Side-chain swaps in a nanobody against a thiol peroxidase

A phenylalanine in a short helix is the only aromatic residue at this site on the target, a thiol peroxidase. Around it lie serines, a lysine-bearing loop and strands carrying both aliphatic and acidic side chains. The structures and changes in binding described here all come from computation, with none measured.

Target: MKKISLLSLFLFGIMSYNSTFAQERVITRGVEVSTNGYMPEVGVMAPDFSATDKGMNEVSLSSFKGKKVVLNIFPSLDTPTCALSVRHFNADAASLENTVVLCVSKDLPFAQSRFCSTEGLDRVIPLSVFRSEDFEKNYGLVITEGPMRGLTTRAVIVIDETGKIIYRQLVKNVSEEPDYQKALERLK

Starting nanobody: QVQLVESGGGLVQAGDSLRLSCAASGRTSSIFAMAWFRQAPGKEREFVAAIILAYGVTYYADSVRGRFTISKDNAKNTVNLRMNSLKSEDTAIYYCAASLNRRFSRSDDEEEYNYWGQGTQVTVSS

Modelled complex:
Amino acid sequence: MKKISLLSLFLFGIMSYNSTFAQERVITRGVEVSTNGYMPEVGVMAPDFSATDKGMNEVSLSSFKGKKVVLNIFPSLDTPTCALSVRHFNADAASLENTVVLCVSKDLPFAQSRFCSTEGLDRVIPLSVFRSEDFEKNYGLVITEGPMRGLTTRAVIVIDETGKIIYRQLVKNVSEEPDYQKALERLK
Amino acid sequence: QVQLVESGGGLVQAGDSLRLSCAASGRTSSIFAMAWFRQAPGKEREFVAAIILAYGVTYYADSVRGRFTISKDNAKNTVNLRMNSLKSEDTAIYYCAASLNRRFSRSDDEEEYNYWGQGTQVTVSS
Repeated sequence: MKKISLLSLFLFGIMSYNSTFAQERVITRGVEVSTNGYMPEVGVMAPDFSATDKGMNEVSLSSFKGKKVVLNIFPSLDTPTCALSVRHFNADAASLENTVVLCVSKDLPFAQSRFCSTEGLDRVIPLSVFRSEDFEKNYGLVITEGPMRGLTTRAVIVIDETGKIIYRQLVKNVSEEPDYQKALERLK
Repeated sequence: QVQLVESGGGLVQAGDSLRLSCAASGRTSSIFAMAWFRQAPGKEREFVAAIILAYGVTYYADSVRGRFTISKDNAKNTVNLRMNSLKSEDTAIYYCAASLNRRFSRSDDEEEYNYWGQGTQVTVSS
């Protein structure tokens, strides 16, 4: 009696996991791969998440409520696309009134001091989601296939002062830069 | 335990500037954010400014935006409030407050702040 019920619950649980996920498709190193879900839509409240700063302390996205927040999301601080143009965008966005830039990747926090800790840019904050289950579950931006699996894809999300997403871009080819000009236009 | 001591209050004329300081002592490494609140005679205490210490991110009440600047001095474990273009309505007791809450989401809410100073009087005469 109970054995049949346990088997049914097990099969139902597996089917629910497999059937409830849809994913984004992106190109890494010339190959199209899936992410672990869908990126949140414009017009919804940005899902909260905890991330780890360079001091190994946790901070939540909600701690920046009242600011315009840019999520600049990328595979790693150590990739070639983390180039001069990324730094210029971060500086331009952070110089705008009432704006904070969160640089989000799966890099361990130890790497953060090498790239985004530039003078005069206190409002450009590198954050690691290497152990952020709520970011992974709710943002759908983790690559699930190929040599880059486990890293975040490349995306930009702009969040208004109330916590609502007002702009998003999922970069189709992960090695290409986001359209930073469009993101800046939504911040102004 | 965290202790907060304000200083720098006094009597000034309208249009003048004044700098308040808040020295934190005790378990200061656990402080996530610090803020200034003020209470005028016969009024409720109101938010003035806040700073998230690790990131230097600041918040201001609309009544002081553009005139007041909150900043931190890492070398002295202090937070400062530079008040420019003072008005008679800025007359109040100014309180320093500290929050230990890393899920801090409402900088203007007194309930977010765990520790409070004794206050320092600022009087702005015409």

Residues are numbered sequentially along each chain, without an antibody numbering scheme. The nanobody meets the surface around target Phe64 with Phe32 of CDR1, Tyr55 and Val57 to Tyr59 of CDR2, and Arg102, Phe104 and Ser105 of CDR3. Every swap is in the nanobody, and each mutant is made from and compared with the template, the best design so far.

(1) F32W/S105Y is predicted to bind far more weakly. In the template, Phe32 rests against target Val59 and Ser63, and Ser105 against target Ser62. Both swaps add bulk, which may crowd the helix, but the mutant has no reliable pose in which to check this.

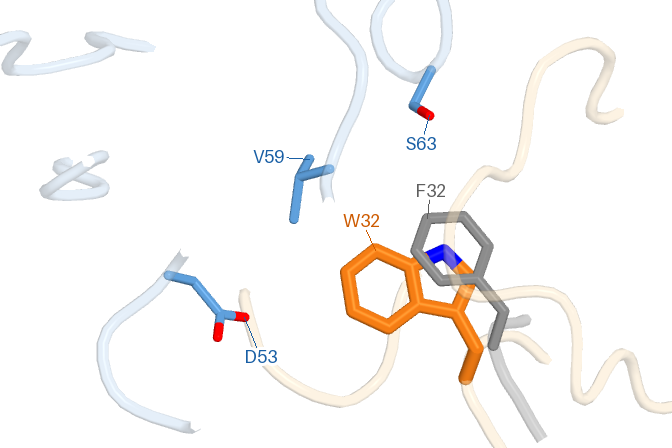
F32W near target Asp53, Val59 and Ser63, with the old side chain gray, the new one orange and target residues blue. These views use one predicted model apiece and draw its polar contacts as dashes; the discussion ignores those that don't recur across predictions.

(2) With Y55R/T58K, the modelled interaction gets much weaker. Tyr55 normally hydrogen-bonds to target Asp53 and packs against it, Val59, Phe64 and Ile125, while the backbone of Thr58 bonds to target Lys67. No dependable pose remains. Arginine may suit the largely nonpolar patch poorly, or the new lysine may repel Lys67.

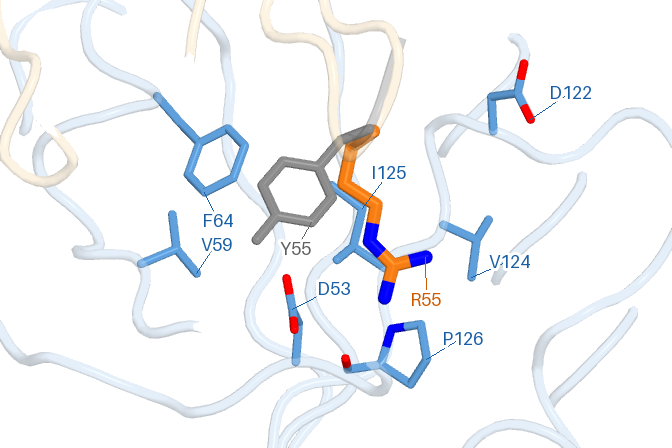
Y55R laid onto the template's pose, near target Asp53, Val59, Phe64 and Ile125.

(3) Y59D/F104Y also greatly weakens predicted binding. Tyr59 lies along target Gly66 and Lys67 and hydrogen-bonds to the backbone of Ser63 and Lys65; Phe104 bonds to target Ser63 through its own backbone. Aspartate is probably too short and polar to replace the ring, though the mutant's placement is uncertain and either swap could be responsible.

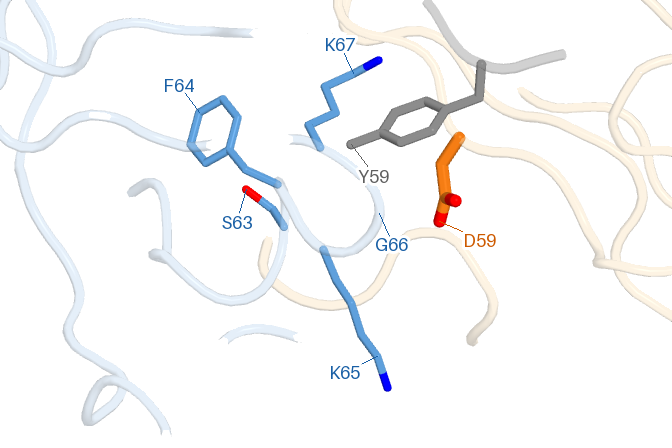
Y59D beside target residues Ser63 to Lys67.

(4) For F32L/I52L, predicted binding falls sharply. Phe32 gives up the flat ring that meets target Val59 and Ser63, and Ile52 of CDR2, which only grazes target Ser63 and Phe64, changes its branching. With no trustworthy pose, the two effects cannot be separated.

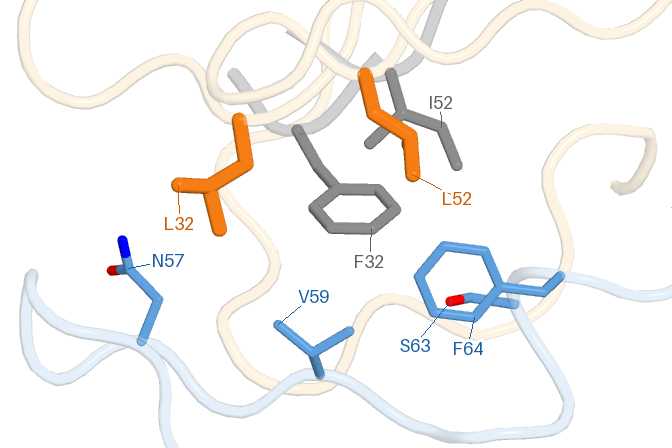
F32L and I52L near target Asn57, Val59, Ser63 and Phe64.

(5) R102Y alone makes the modelled interaction much weaker. Arg102 leans on target Asn57 and hydrogen-bonds through its backbone to target Ser63. Tyrosine yields no convincing complex, suggesting that a long, flexible, positive side chain suits this polar edge better than a rigid ring.

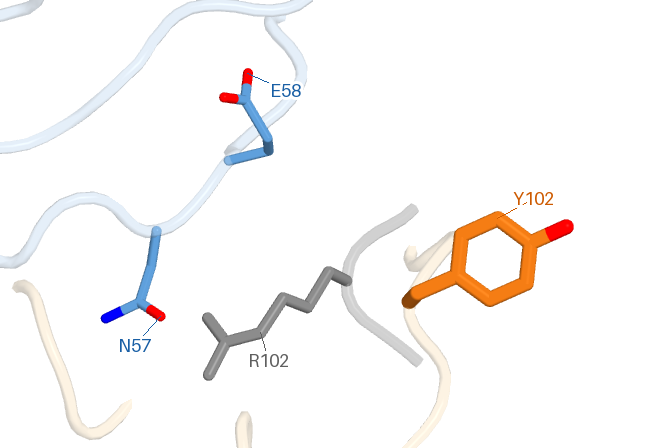
R102Y laid onto the template's pose, near target Asn57 and Glu58.

(6) I52T is predicted to bind far more weakly. Ile52 makes only glancing contact with target Ser63 and Phe64, which hardly explains why threonine leaves no reliable pose. A smaller, more polar residue may give CDR2 less support.

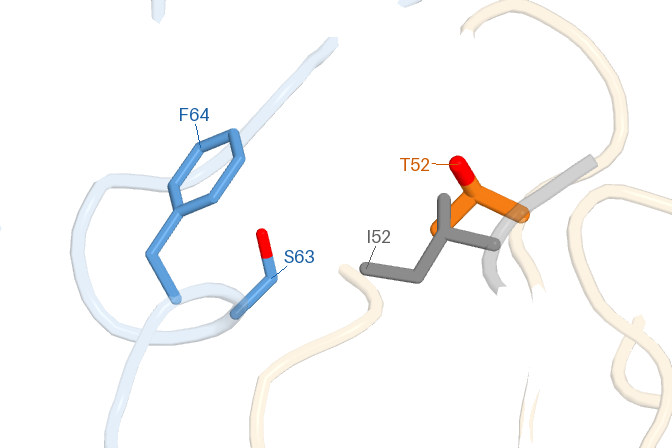
I52T beside target Ser63 and Phe64.

(7) Y55H/Y59L leaves predicted binding about the same. His55 keeps the hydrogen bond to target Asp53 and the packing on Asp53 and Ile125, but no longer reaches Val59 or Phe64. Leu59 trades tyrosine's contacts with the target's helix and loop for packing on Phe64.

Elsewhere, Phe32 replaces Arg102 against target Asn57, and Arg102 gains hydrogen bonds to the backbone of target Gly55 and Glu58. Val57 leaves target Val100, and Phe104 loses its bond to target Ser63. Gains and losses seem to cancel, and the template stays.

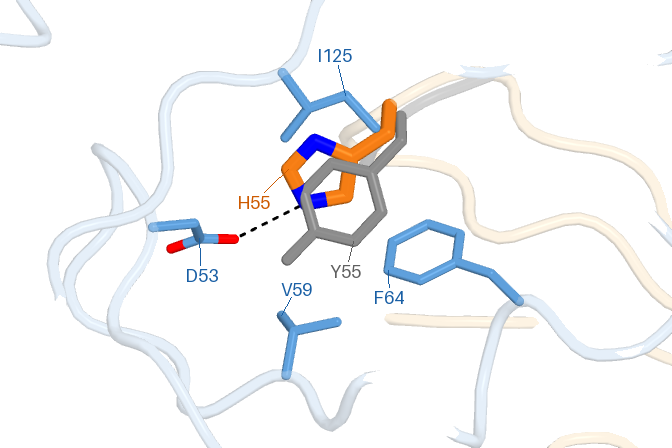
Y55H among target Asp53, Val59, Phe64 and Ile125.

(8) Under R102P, the modelled interaction weakens drastically and no pose is convincing. Proline removes the long side chain that meets target Asn57. It also lacks an amide hydrogen and constrains the loop, which could disturb the backbone bond to target Ser63.

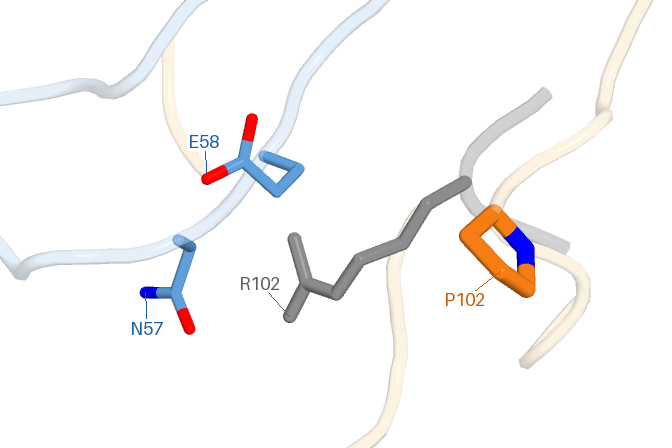
R102P laid onto the template's pose, near target Asn57 and Glu58.

(9) F32W/F104S is predicted to bind more weakly. Trp32 still packs on target Val59 but loses Ser63, while Ser104 retains the backbone hydrogen bond to Ser63. The cost could lie in the larger ring at 32 or the missing ring at 104. Since a pose survives, Trp32 alone is unlikely to explain its loss in mutant 1.

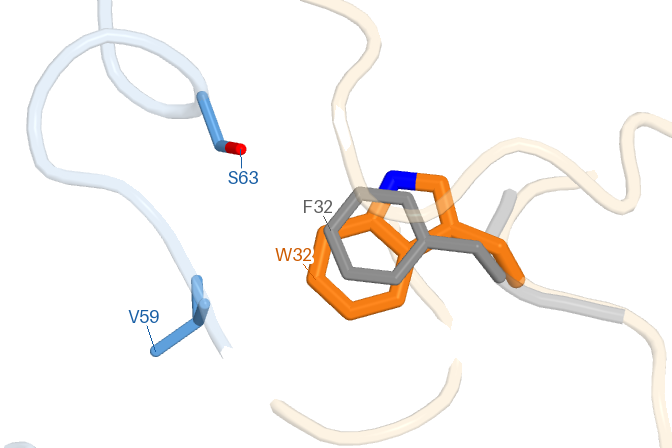
F32W against target Val59 and Ser63.

(10) Y55L sharply reduces predicted binding, and the nanobody cannot be placed with confidence. Leucine could in principle pack against target Val59, Phe64 and Ile125, but it cannot hydrogen-bond to Asp53. Tyrosine and histidine both make that bond, so a polar ring appears to matter.

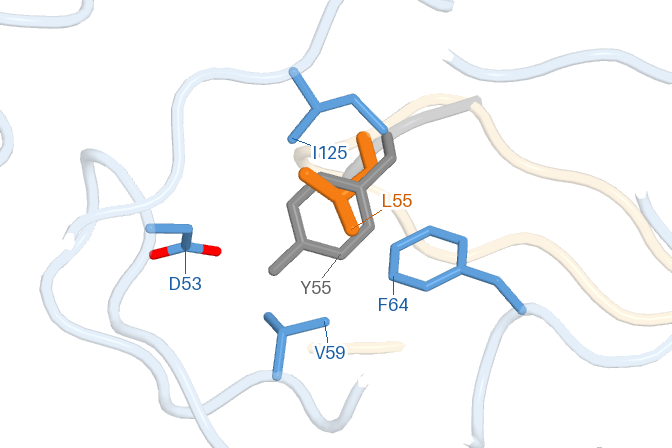
Y55L among target Asp53, Val59, Phe64 and Ile125.

(11) With S105L, the modelled interaction gets far weaker. Ser105 sits against target Ser62, and leucine gives no dependable pose. Together with the tyrosine of mutant 1, this suggests that the spot has little tolerance for large, hydrophobic side chains.

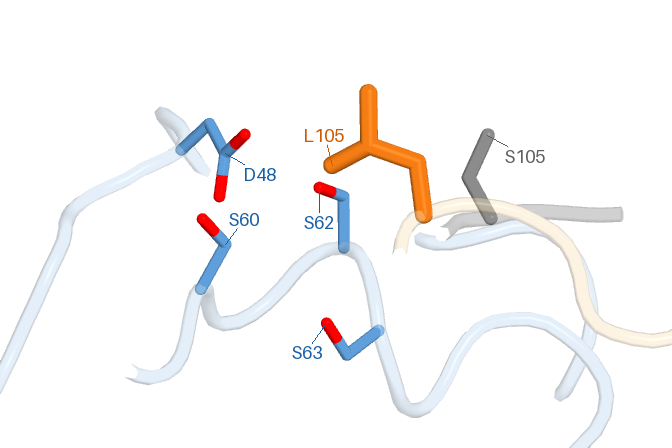
S105L near target Asp48, Ser60, Ser62 and Ser63.

(12) F32Y/R102Y is predicted to bind much more weakly, again without a settled pose. It adds a hydroxyl to the ring facing target Val59 and Ser63 and removes the arginine at target Asn57. R102Y has a similar effect by itself, so little can be concluded about Tyr32.

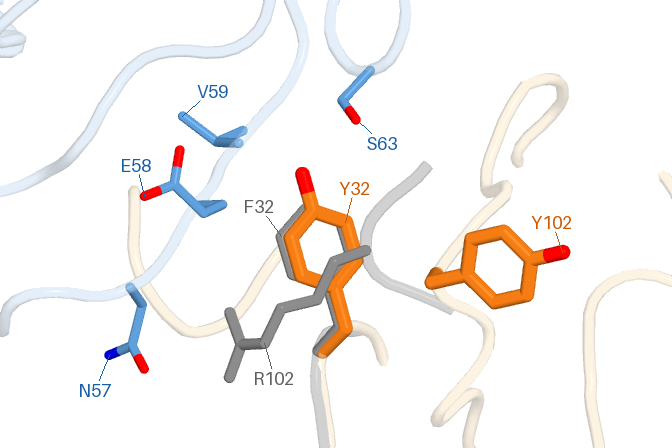
R102Y and F32Y laid onto the template's pose, near target Asn57, Glu58, Val59 and Ser63.

(13) G56N/Y59W is predicted to bind more tightly. Trp59 keeps tyrosine's packing on target Gly66 and Lys67 and the hydrogen bond to the Lys65 backbone, losing the bond to Ser63 but adding packing on Phe64. The broader ring plausibly covers more nonpolar surface. Neither Gly56 nor Asn56 touches the target consistently, although an effect on loop shape is possible. Both swaps enter the template.

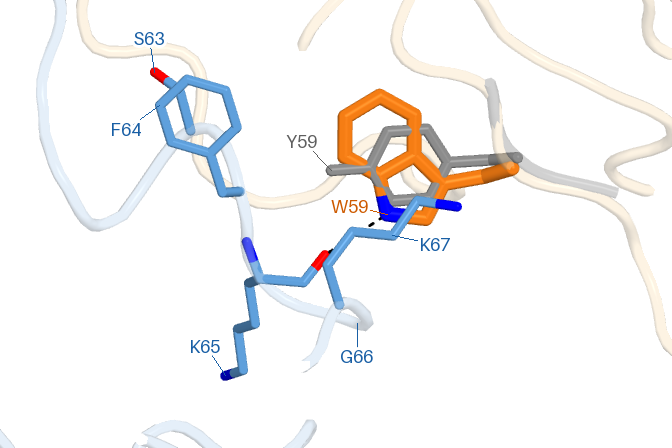
Y59W beside target residues Ser63 to Lys67.

(14) Y55H/F104Y makes the modelled interaction weaker. As before, His55 holds target Asp53 and Ile125 but gives up Val59 and Phe64. Tyr104 merely brushes target Ser63, losing the backbone hydrogen bonding of Phe104. Either loss could contribute, and the template is unchanged.

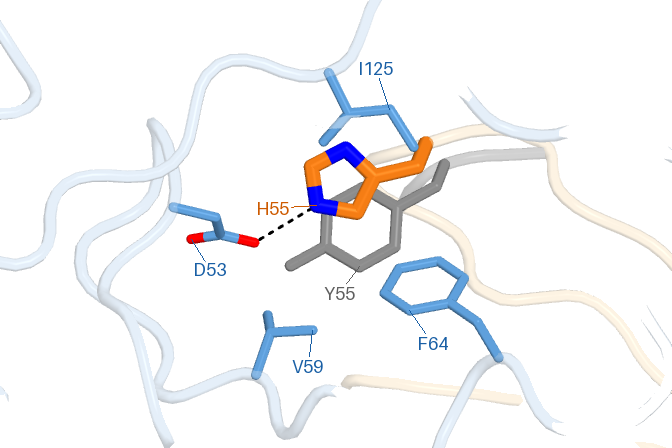
Y55H among target Asp53, Val59, Phe64 and Ile125.

(15) Predicted binding drops steeply with Y55I, which has no reliable pose. Like leucine, isoleucine offers no hydrogen bond to target Asp53 and no flat ring to lay across Val59, Phe64 and Ile125. Hydrophobicity alone seems insufficient here.

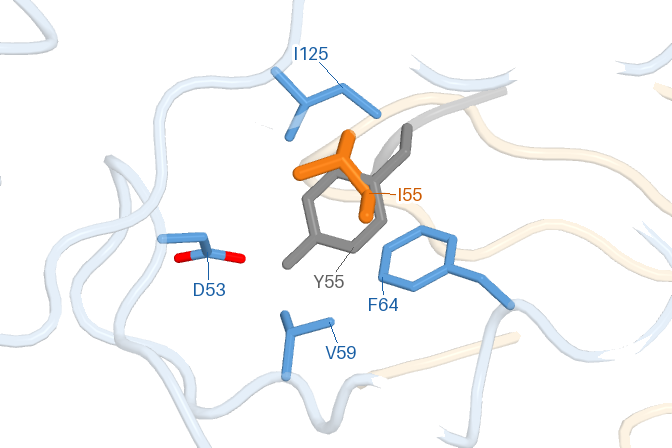
Y55I among target Asp53, Val59, Phe64 and Ile125.

(16) With I52L, the modelled interaction gets stronger. Ile52 packs on target Ser63 in this template, whereas Leu52 packs on Phe64. Moving the branch outward apparently gives the side chain a better nonpolar partner, and the swap is kept. The loss in mutant 4 may therefore reflect F32L, or the different template.

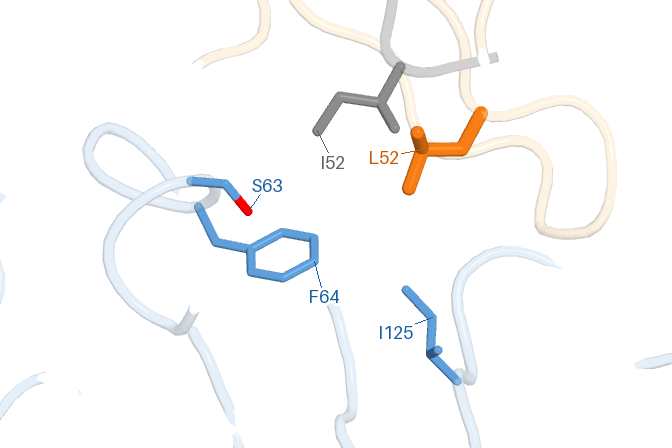
I52L near target Ser63, Phe64 and Ile125.

(17) A54R/S107H is predicted to bind more tightly. Neither Ala54 in CDR2 nor Ser107 in CDR3 makes lasting contact with the target. Arg54 forms a salt bridge with target Asp53 and packs on Asn57, while His107 hydrogen-bonds to the backbone of target Lys65. The longer side chains reach polar groups on either side of the site, but their separate contributions are unknown. Both are carried forward.

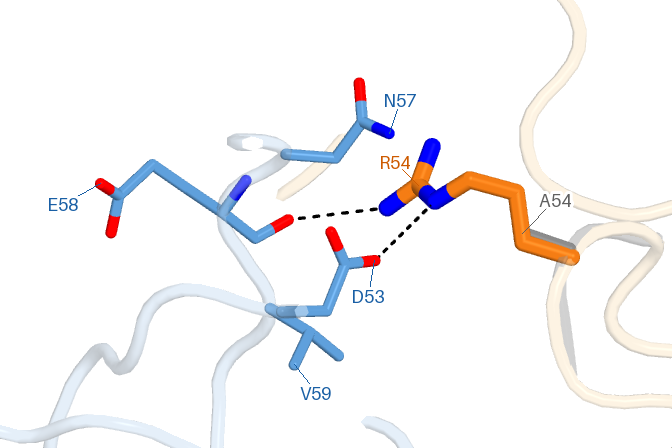
A54R with the previous template laid onto the new pose, near target Asp53, Asn57, Glu58 and Val59.

Mutant 17 is the best design overall. It carries I52L/A54R/G56N/Y59W/S107H, has a confidently modelled interface and is predicted to bind far more tightly than the starting nanobody.

Final nanobody: QVQLVESGGGLVQAGDSLRLSCAASGRTSSIFAMAWFRQAPGKEREFVAAILLRYNVTWYADSVRGRFTISKDNAKNTVNLRMNSLKSEDTAIYYCAASLNRRFSRHDDEEEYNYWGQGTQVTVSS

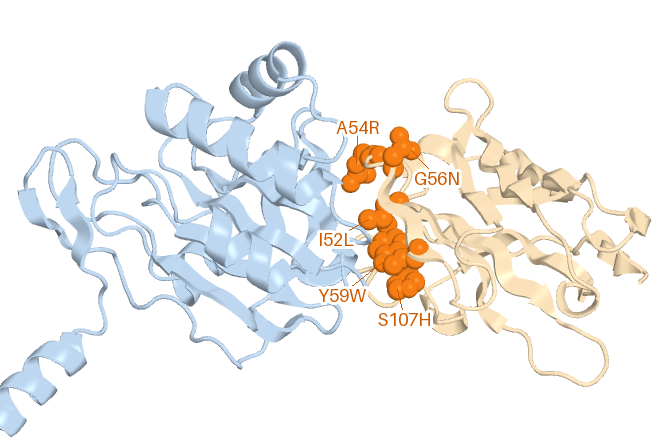
The final complex, with the target pale blue, the nanobody pale orange and side chains that differ from the start as orange spheres.

The predictions favor a binder that surrounds target Phe64 with nonpolar side chains, here Leu52, Val57 and Trp59, with the tryptophan also lying along target Gly66 and Lys67. At binder position 55 they favor a polar aromatic ring, preferably tyrosine, that bonds to target Asp53 while covering Val59 and Ile125. The best design adds a positive side chain at 54 for Asp53 and a hydrogen-bonding one at 107 for the target's Lys65 backbone. It keeps Phe32 against target Val59 and Ser63, a small serine at 105, and the backbone bonds from Thr58 to target Lys67 and from Phe104 to target Ser63.

The predictions argue against aliphatic residues at binder position 55, threonine at 52, bulk at 105, and tyrosine or proline in place of Arg102, even though that arginine is not among the final contacts. Replacing Phe32 or Phe104 and placing aspartate at 59 also look unfavorable, but that evidence comes only from paired swaps.